# Shaping a minibinder against a GNAT family acetyltransferase

The target was a GNAT family acetyltransferase from *Simiduia*: MALFINEPTHFNAFSALNYAWISQFFEVEASDRKALDNPGDIVKAGGHIITQSDGQTVVGCCALLCNGERSFELAKMAVRQSHQGRGLANVLMQAAIGLAREQGALSIDLLTNSRLVPAVTLYRKFGFAELPAGCHPDYARCDLVMRLNLD

The starting design was a minibinder of 94 residues: GLKDKVKYYLEVAIKLIDEKEMGYNPAVFKLVDLMKEENPDASFEEIKELAKNVSKLLYLAYKAAGVDFEISKVKDKKAREEIIKRLRKFIKEL

The site combined target strands bearing Leu111, Val145 and Arg147, the turn around Glu69, and a long loop running from Glu130 through His136 and beyond. The binder's second helix lay across the strands, and its third followed the long loop. Binding was never measured; all structures and outcomes here are computed predictions.

Each round made substitutions in the parent, the best binder so far, and was judged against it.

## The binder's second and third helices

Round 1 changed proline 26 to tryptophan, and the predicted hold on the target tightened. The proline had rested against target Asn67, whereas the indole reached Gly68 and Glu69, and binder Met22 lost its contact with that glutamate. The broad ring probably covered the turn better. Trp26 was carried forward.

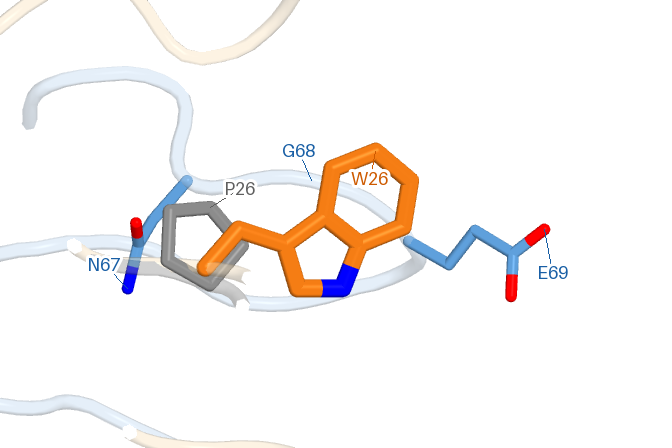
Proline 26 to tryptophan beside target Asn67, Gly68 and Glu69, with the old side chain gray, the new one orange and target residues blue. Only one of the repeated predictions is pictured each time, with dashes for its possible hydrogen bonds; a bond that most other predictions lack is treated as absent in the text.

In round 2, the computed outcome of lysine 48 to leucine, alanine 51 to histidine and phenylalanine 69 to leucine was a gain in binding. Position 48 gave up a salt bridge to target Glu130 and extended its packing from Pro132 to Ala133. Where alanine had only grazed the target, His51 met Ala133 and hydrogen bonded to the Gly134 backbone. Binder Leu69 merely brushed target His136, against which the phenylalanine had packed. All three were kept, though this round could not apportion the credit.

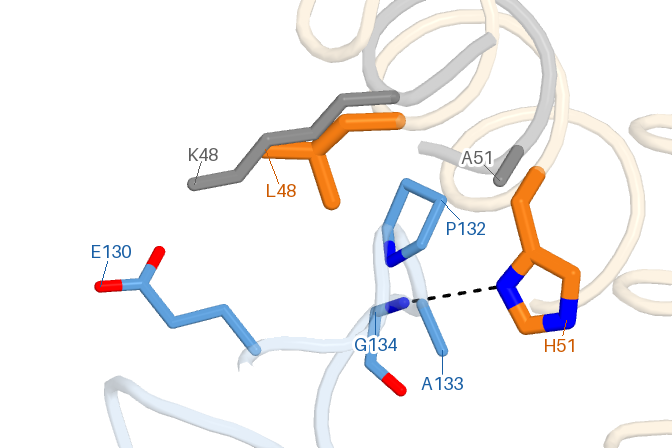
Lysine 48 to leucine and alanine 51 to histidine, with target Glu130, Pro132, Ala133 and Gly134.

Round 3 combined tryptophan 26 to glutamine, valine 32 to isoleucine and aspartate 33 to lysine, and was predicted to be highly detrimental. No reliable complex emerged, so the parent stayed. Binder Asp33 had paired with target Arg147, which lysine might repel, but losing the indole or crowding the valine's place against target Leu131 to Ala133 could also have mattered.

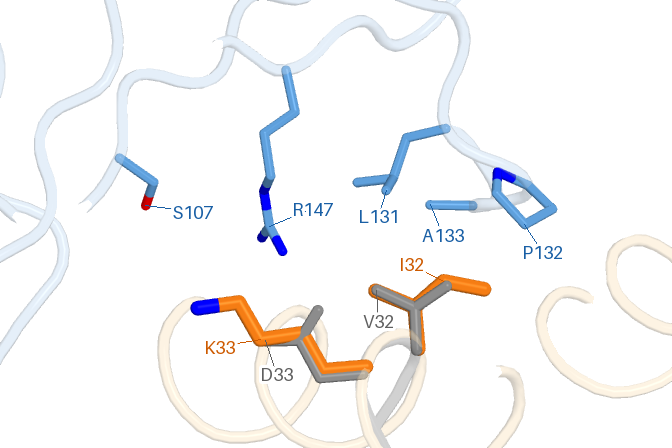
Valine 32 to isoleucine and aspartate 33 to lysine, overlaid on the parent's pose near target Leu131, Pro132 and Arg147.

Round 4 changed tyrosine 59 to methionine, and the modelled hold became much looser. Methionine still touched target Pro137 but lost the packing and hydrogen bond with Asp138. A flexible chain apparently could not replace the ring along this loop, and Tyr59 remained.

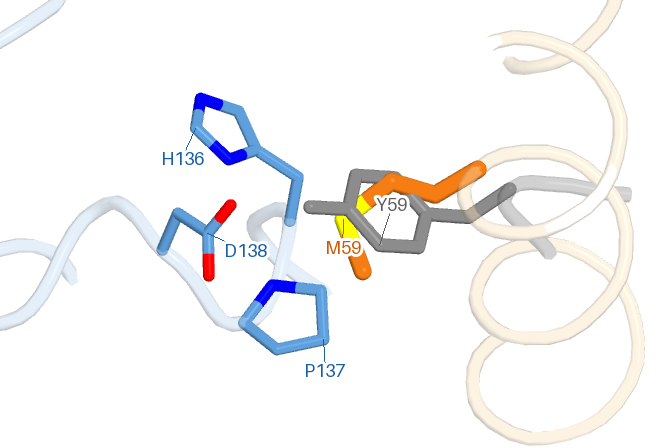
Tyrosine 59 to methionine, with target His136, Pro137 and Asp138.

In round 5, histidine 51 to valine brought a large predicted loss of binding. Valine scarcely reached target Pro132 and Ala133, and its side chain could not bond to the Gly134 backbone. This suggested that His51, which was retained, contributed both reach and polarity.

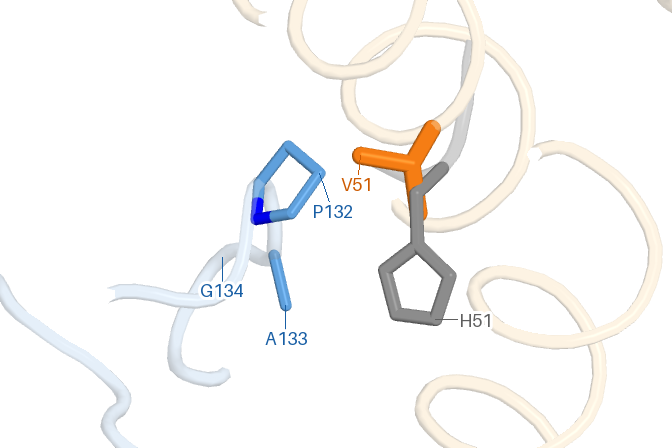
Histidine 51 to valine, with target Pro132, Ala133 and Gly134.

## Aromatic side chains along the target's long loop

Round 6, tyrosine 24 to serine, was predicted to be detrimental. The ring had leaned on target His136, while serine found no lasting partner. The binder shifted, and its Tyr59 lost the hydrogen bond to target Asp138. Tyr24 probably helped seat the binder, and it stayed.

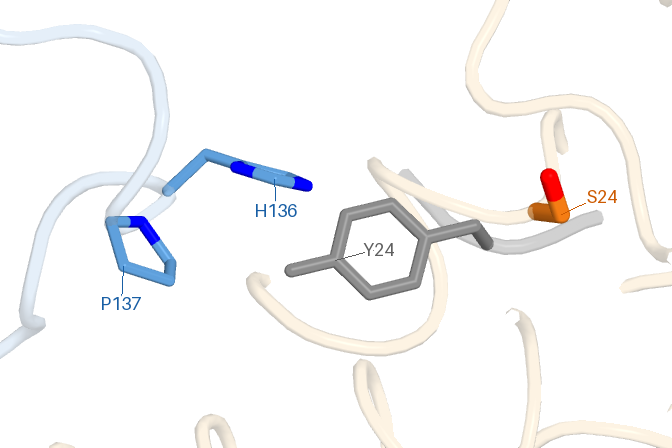
Tyrosine 24 to serine, with target His136 and Pro137.

Round 7 changed phenylalanine 44 to tyrosine, and the computed hold tightened. The ring left target Glu130 but stayed against Leu131 and Pro132, adding a hydrogen bond to the Leu131 backbone. The binder also resettled: its Tyr24 moved from target His136 to Tyr139, its Asn25 bonded to target Glu73, and its Lys20 paired with target Glu69. The added hydroxyl may have anchored this arrangement, which became the parent.

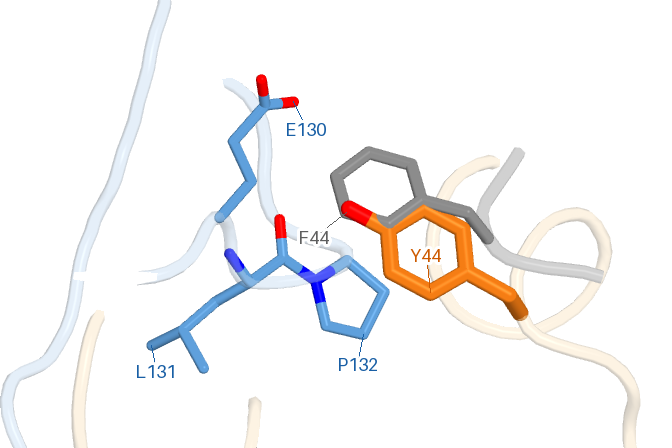
Phenylalanine 44 to tyrosine, with target Glu130, Leu131 and Pro132.

## The target's strands and flanking loops

In round 8, the predicted outcome of asparagine 25 to glutamate, tyrosine 59 to leucine and leucine 69 to glutamate was a large loss of binding. The variant could not be placed with confidence and was dropped. Binder Glu25 may have repelled target Glu73, while the other substitutions replaced side chains that had packed around target Tyr139.

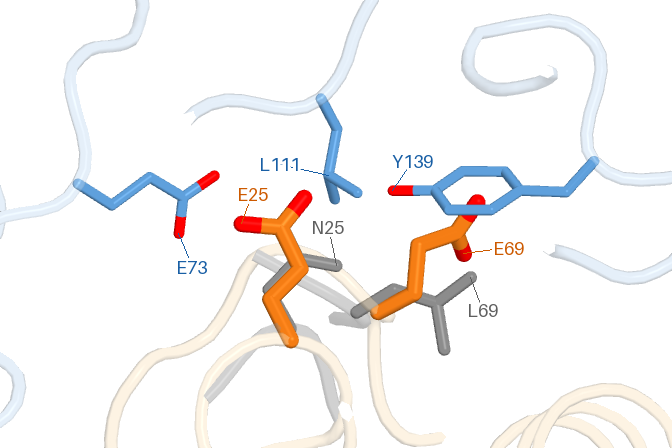
Asparagine 25 and leucine 69 to glutamate, overlaid on the parent's pose near target Glu73, Leu111 and Tyr139.

Round 9 joined phenylalanine 29 to leucine, aspartate 33 to glutamate and tyrosine 59 to glutamine, a set modelled as highly detrimental. Its position on the target was uncertain, and it was discarded. In the parent, Phe29 had covered the target's strands, Asp33 had paired with target Arg147, and Tyr59 had lined the long loop. Removing both rings plausibly cost too much packing, though the longer acid could also have contributed.

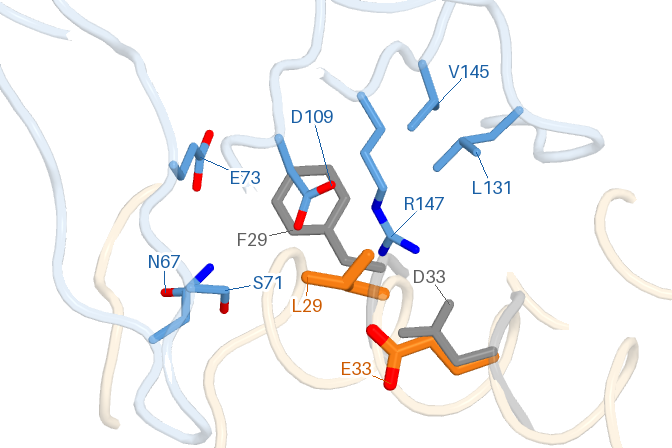
Phenylalanine 29 to leucine and aspartate 33 to glutamate, overlaid on the parent's pose near target Asp109, Val145 and Arg147.

Round 10 changed histidine 51 to tyrosine, leucine 60 to glutamine and serine 72 to glutamine, leaving the predicted hold far looser. No dependable arrangement was found, and the parent stood. Its Ser72 had hydrogen bonded to target Cys66 and Asn67, and its His51 to target Gly134. Longer side chains may have spoiled that geometry, or glutamine may have poorly replaced leucine against target His136.

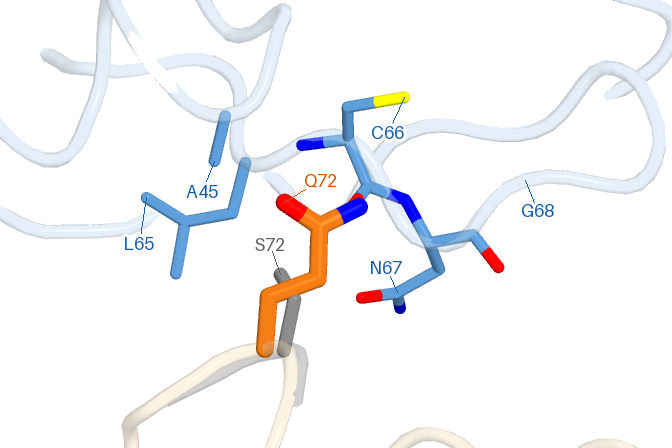
Serine 72 to glutamine, overlaid on the parent's pose near target Leu65, Cys66 and Asn67.

In round 11, tryptophan 26 to tyrosine gave a computed loss of binding. The indole had by now come to lie on target Asn67 and Gly68, bonding to the Asn67 backbone. Tyrosine kept only the Gly68 contact, and the binder shifted, breaking links from its Lys20 and Asn25 to target Glu69 and Glu73. An aromatic ring alone seemed insufficient, and Trp26 stayed.

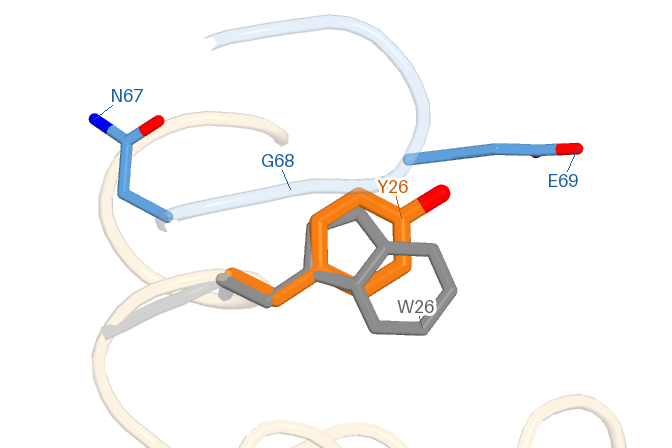
Tryptophan 26 to tyrosine near target Asn67, Gly68 and Glu69, with the parent overlaid on the new pose.

## The face of the third helix

Round 12, leucine 60 to histidine, was predicted to harm binding. Histidine added a hydrogen bond to target His136, but binder Lys63 lost its salt bridge to target Glu29, and packing against target Glu69 and Glu73 diminished. The new bond apparently did not repay these losses, so Leu60 remained.

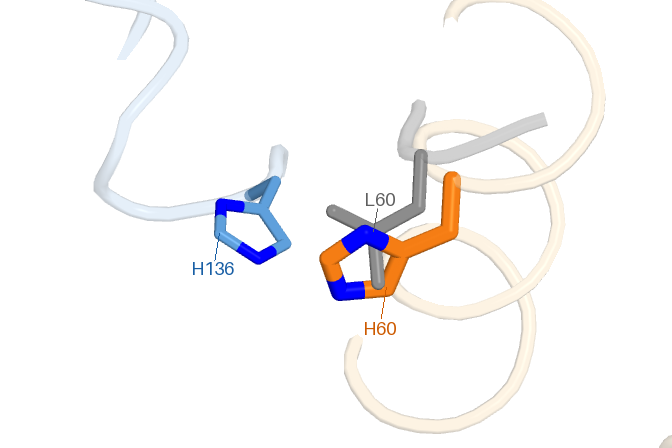
Leucine 60 to histidine, with target His136.

Round 13 changed lysine 52 to serine, and the modelled hold loosened greatly. Both side chains only skimmed target Gly134, so local contacts did not explain the result. The binder shifted, separating its Tyr59 and Leu60 from target His136 and its Lys63 from target Glu29. Lys52 was kept; it may have supported the helix, a conformation serine favors less.

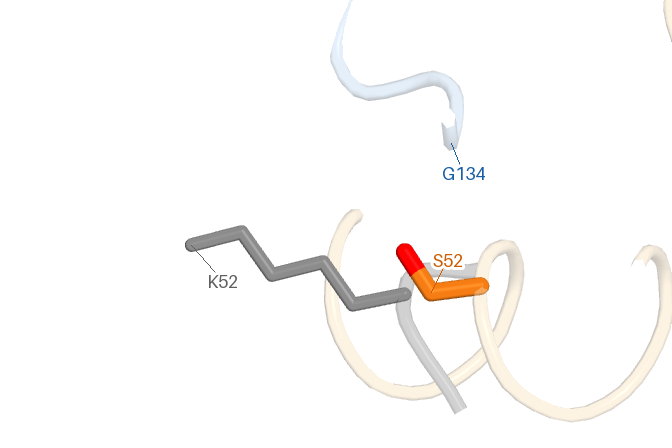
Lysine 52 to serine, with target Gly134.

In round 14, the predicted outcome of tyrosine 44 to glutamine was a large loss of binding. Glutamine touched target Pro132 but lost both the packing and the backbone bond at Leu131, and the binder moved. Together with round 7, this suggested that the position favored a ring and a hydroxyl together. Tyr44 stayed.

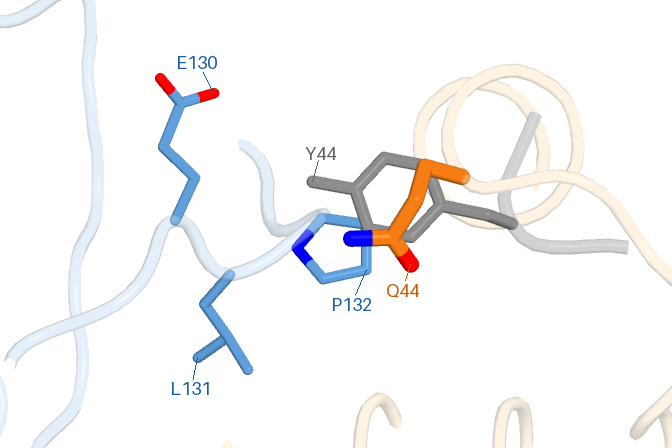
Tyrosine 44 to glutamine, with target Glu130, Leu131 and Pro132.

## The second helix and the binder's loop

Round 15 combined asparagine 25 to phenylalanine, tryptophan 26 to proline and glutamate 70 to asparagine, and was computed to be highly detrimental. In a shifted complex, binder Phe25 met target His136 in place of Glu73 and Leu111, and binder Pro26 hardly reached the turn. Position 70 lost its salt bridges to target Lys76 and Arg141. Any of these changes could have contributed, and none was kept.

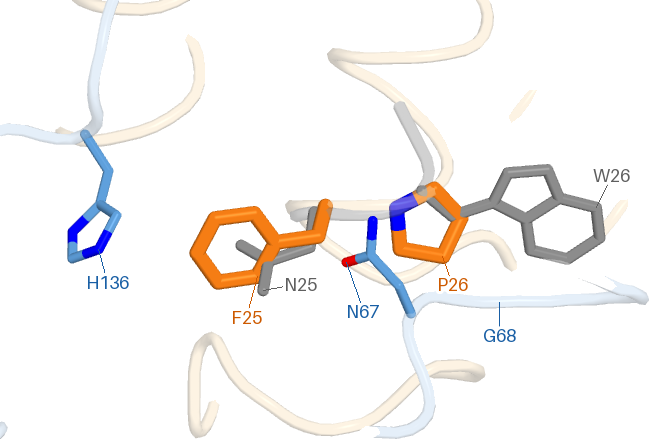
Asparagine 25 to phenylalanine and tryptophan 26 to proline near target Asn67, Gly68 and His136, with the parent overlaid on the new pose.

Round 16 changed leucine 60 to asparagine, aspartate 68 to arginine and leucine 69 to glutamate, making the predicted hold much looser. The old residues had touched target His136, Ser31 and Tyr139 respectively, but the binder moved and no replacement made steady contact. Losing nonpolar surface may have been part of the cost. The parent was retained.

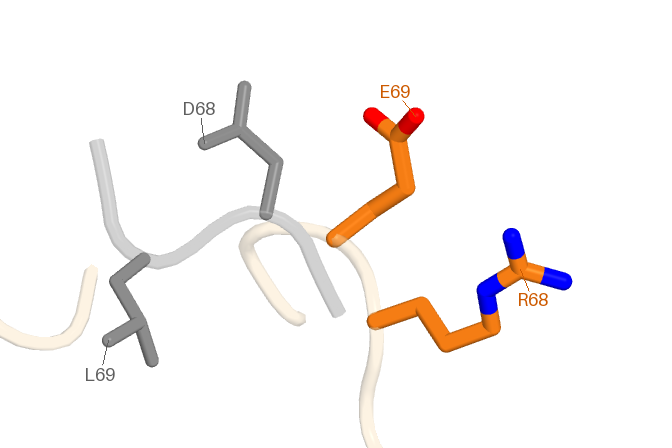
Aspartate 68 to arginine and leucine 69 to glutamate, with the parent overlaid on the new pose.

In round 17, phenylalanine 29 to serine brought a large predicted loss of binding. The ring had spanned target Glu73, Asp109, Leu110, Leu111 and Val145, and without it no convincing complex formed. Serine was probably too small and polar to cover this patch, and Phe29 stayed.

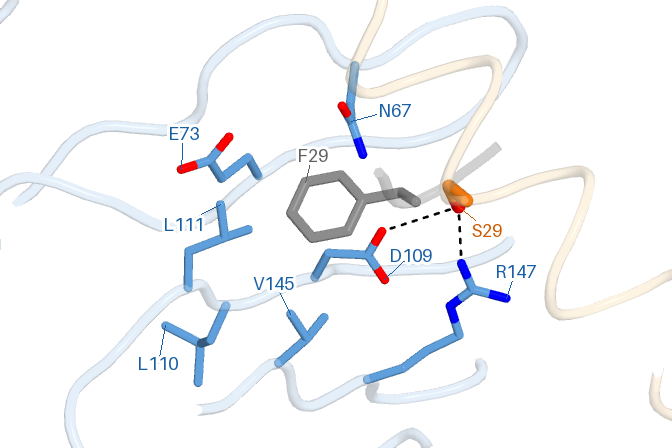
Phenylalanine 29 to serine, with target Glu73, Asp109, Leu110, Leu111 and Val145.

## The interface as a whole

The best design came from round 7 and carried Trp26, Tyr44, Leu48, His51 and Leu69. Its interface was modelled with confidence, and its predicted binding was far better than that of the starting design.

Its sequence was: GLKDKVKYYLEVAIKLIDEKEMGYNWAVFKLVDLMKEENPDASYEEILELHKNVSKLLYLAYKAAGVDLEISKVKDKKAREEIIKRLRKFIKEL

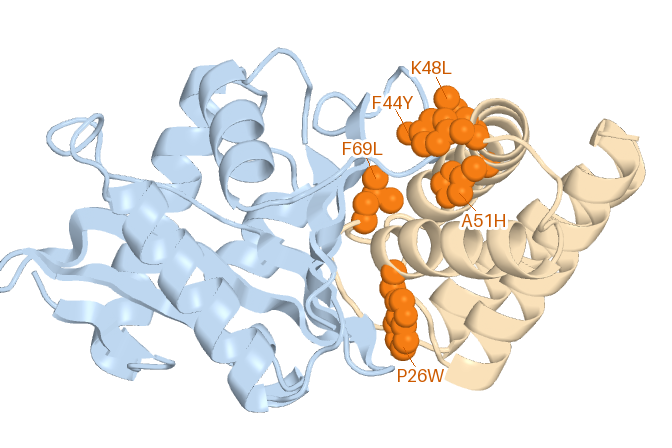
The final complex, with the target pale blue, the binder pale orange and side chains that differ from the start as orange spheres.

On the binder's second helix, the predictions favored large aromatic side chains: Phe29 over the target's strands, Trp26 at its turn and Tyr24 against its Tyr139. Polar partners accompanied them, with binder Asn25 meeting target Glu73 and the binder's acidic Asp33 and Glu70 meeting the target's basic residues, although these were altered only in combinations.

Along the target's long loop, the predictions favored rings that both packed and bonded to the backbone, as binder Tyr44 and His51 did, together with Tyr59, nonpolar Leu60 and, less explicably, Lys52. They disfavored shrinking the rings at positions 24, 26, 29, 44, 51 and 59 and making position 60 polar, and they less directly argued against placing like charges opposite target Glu73 or Arg147.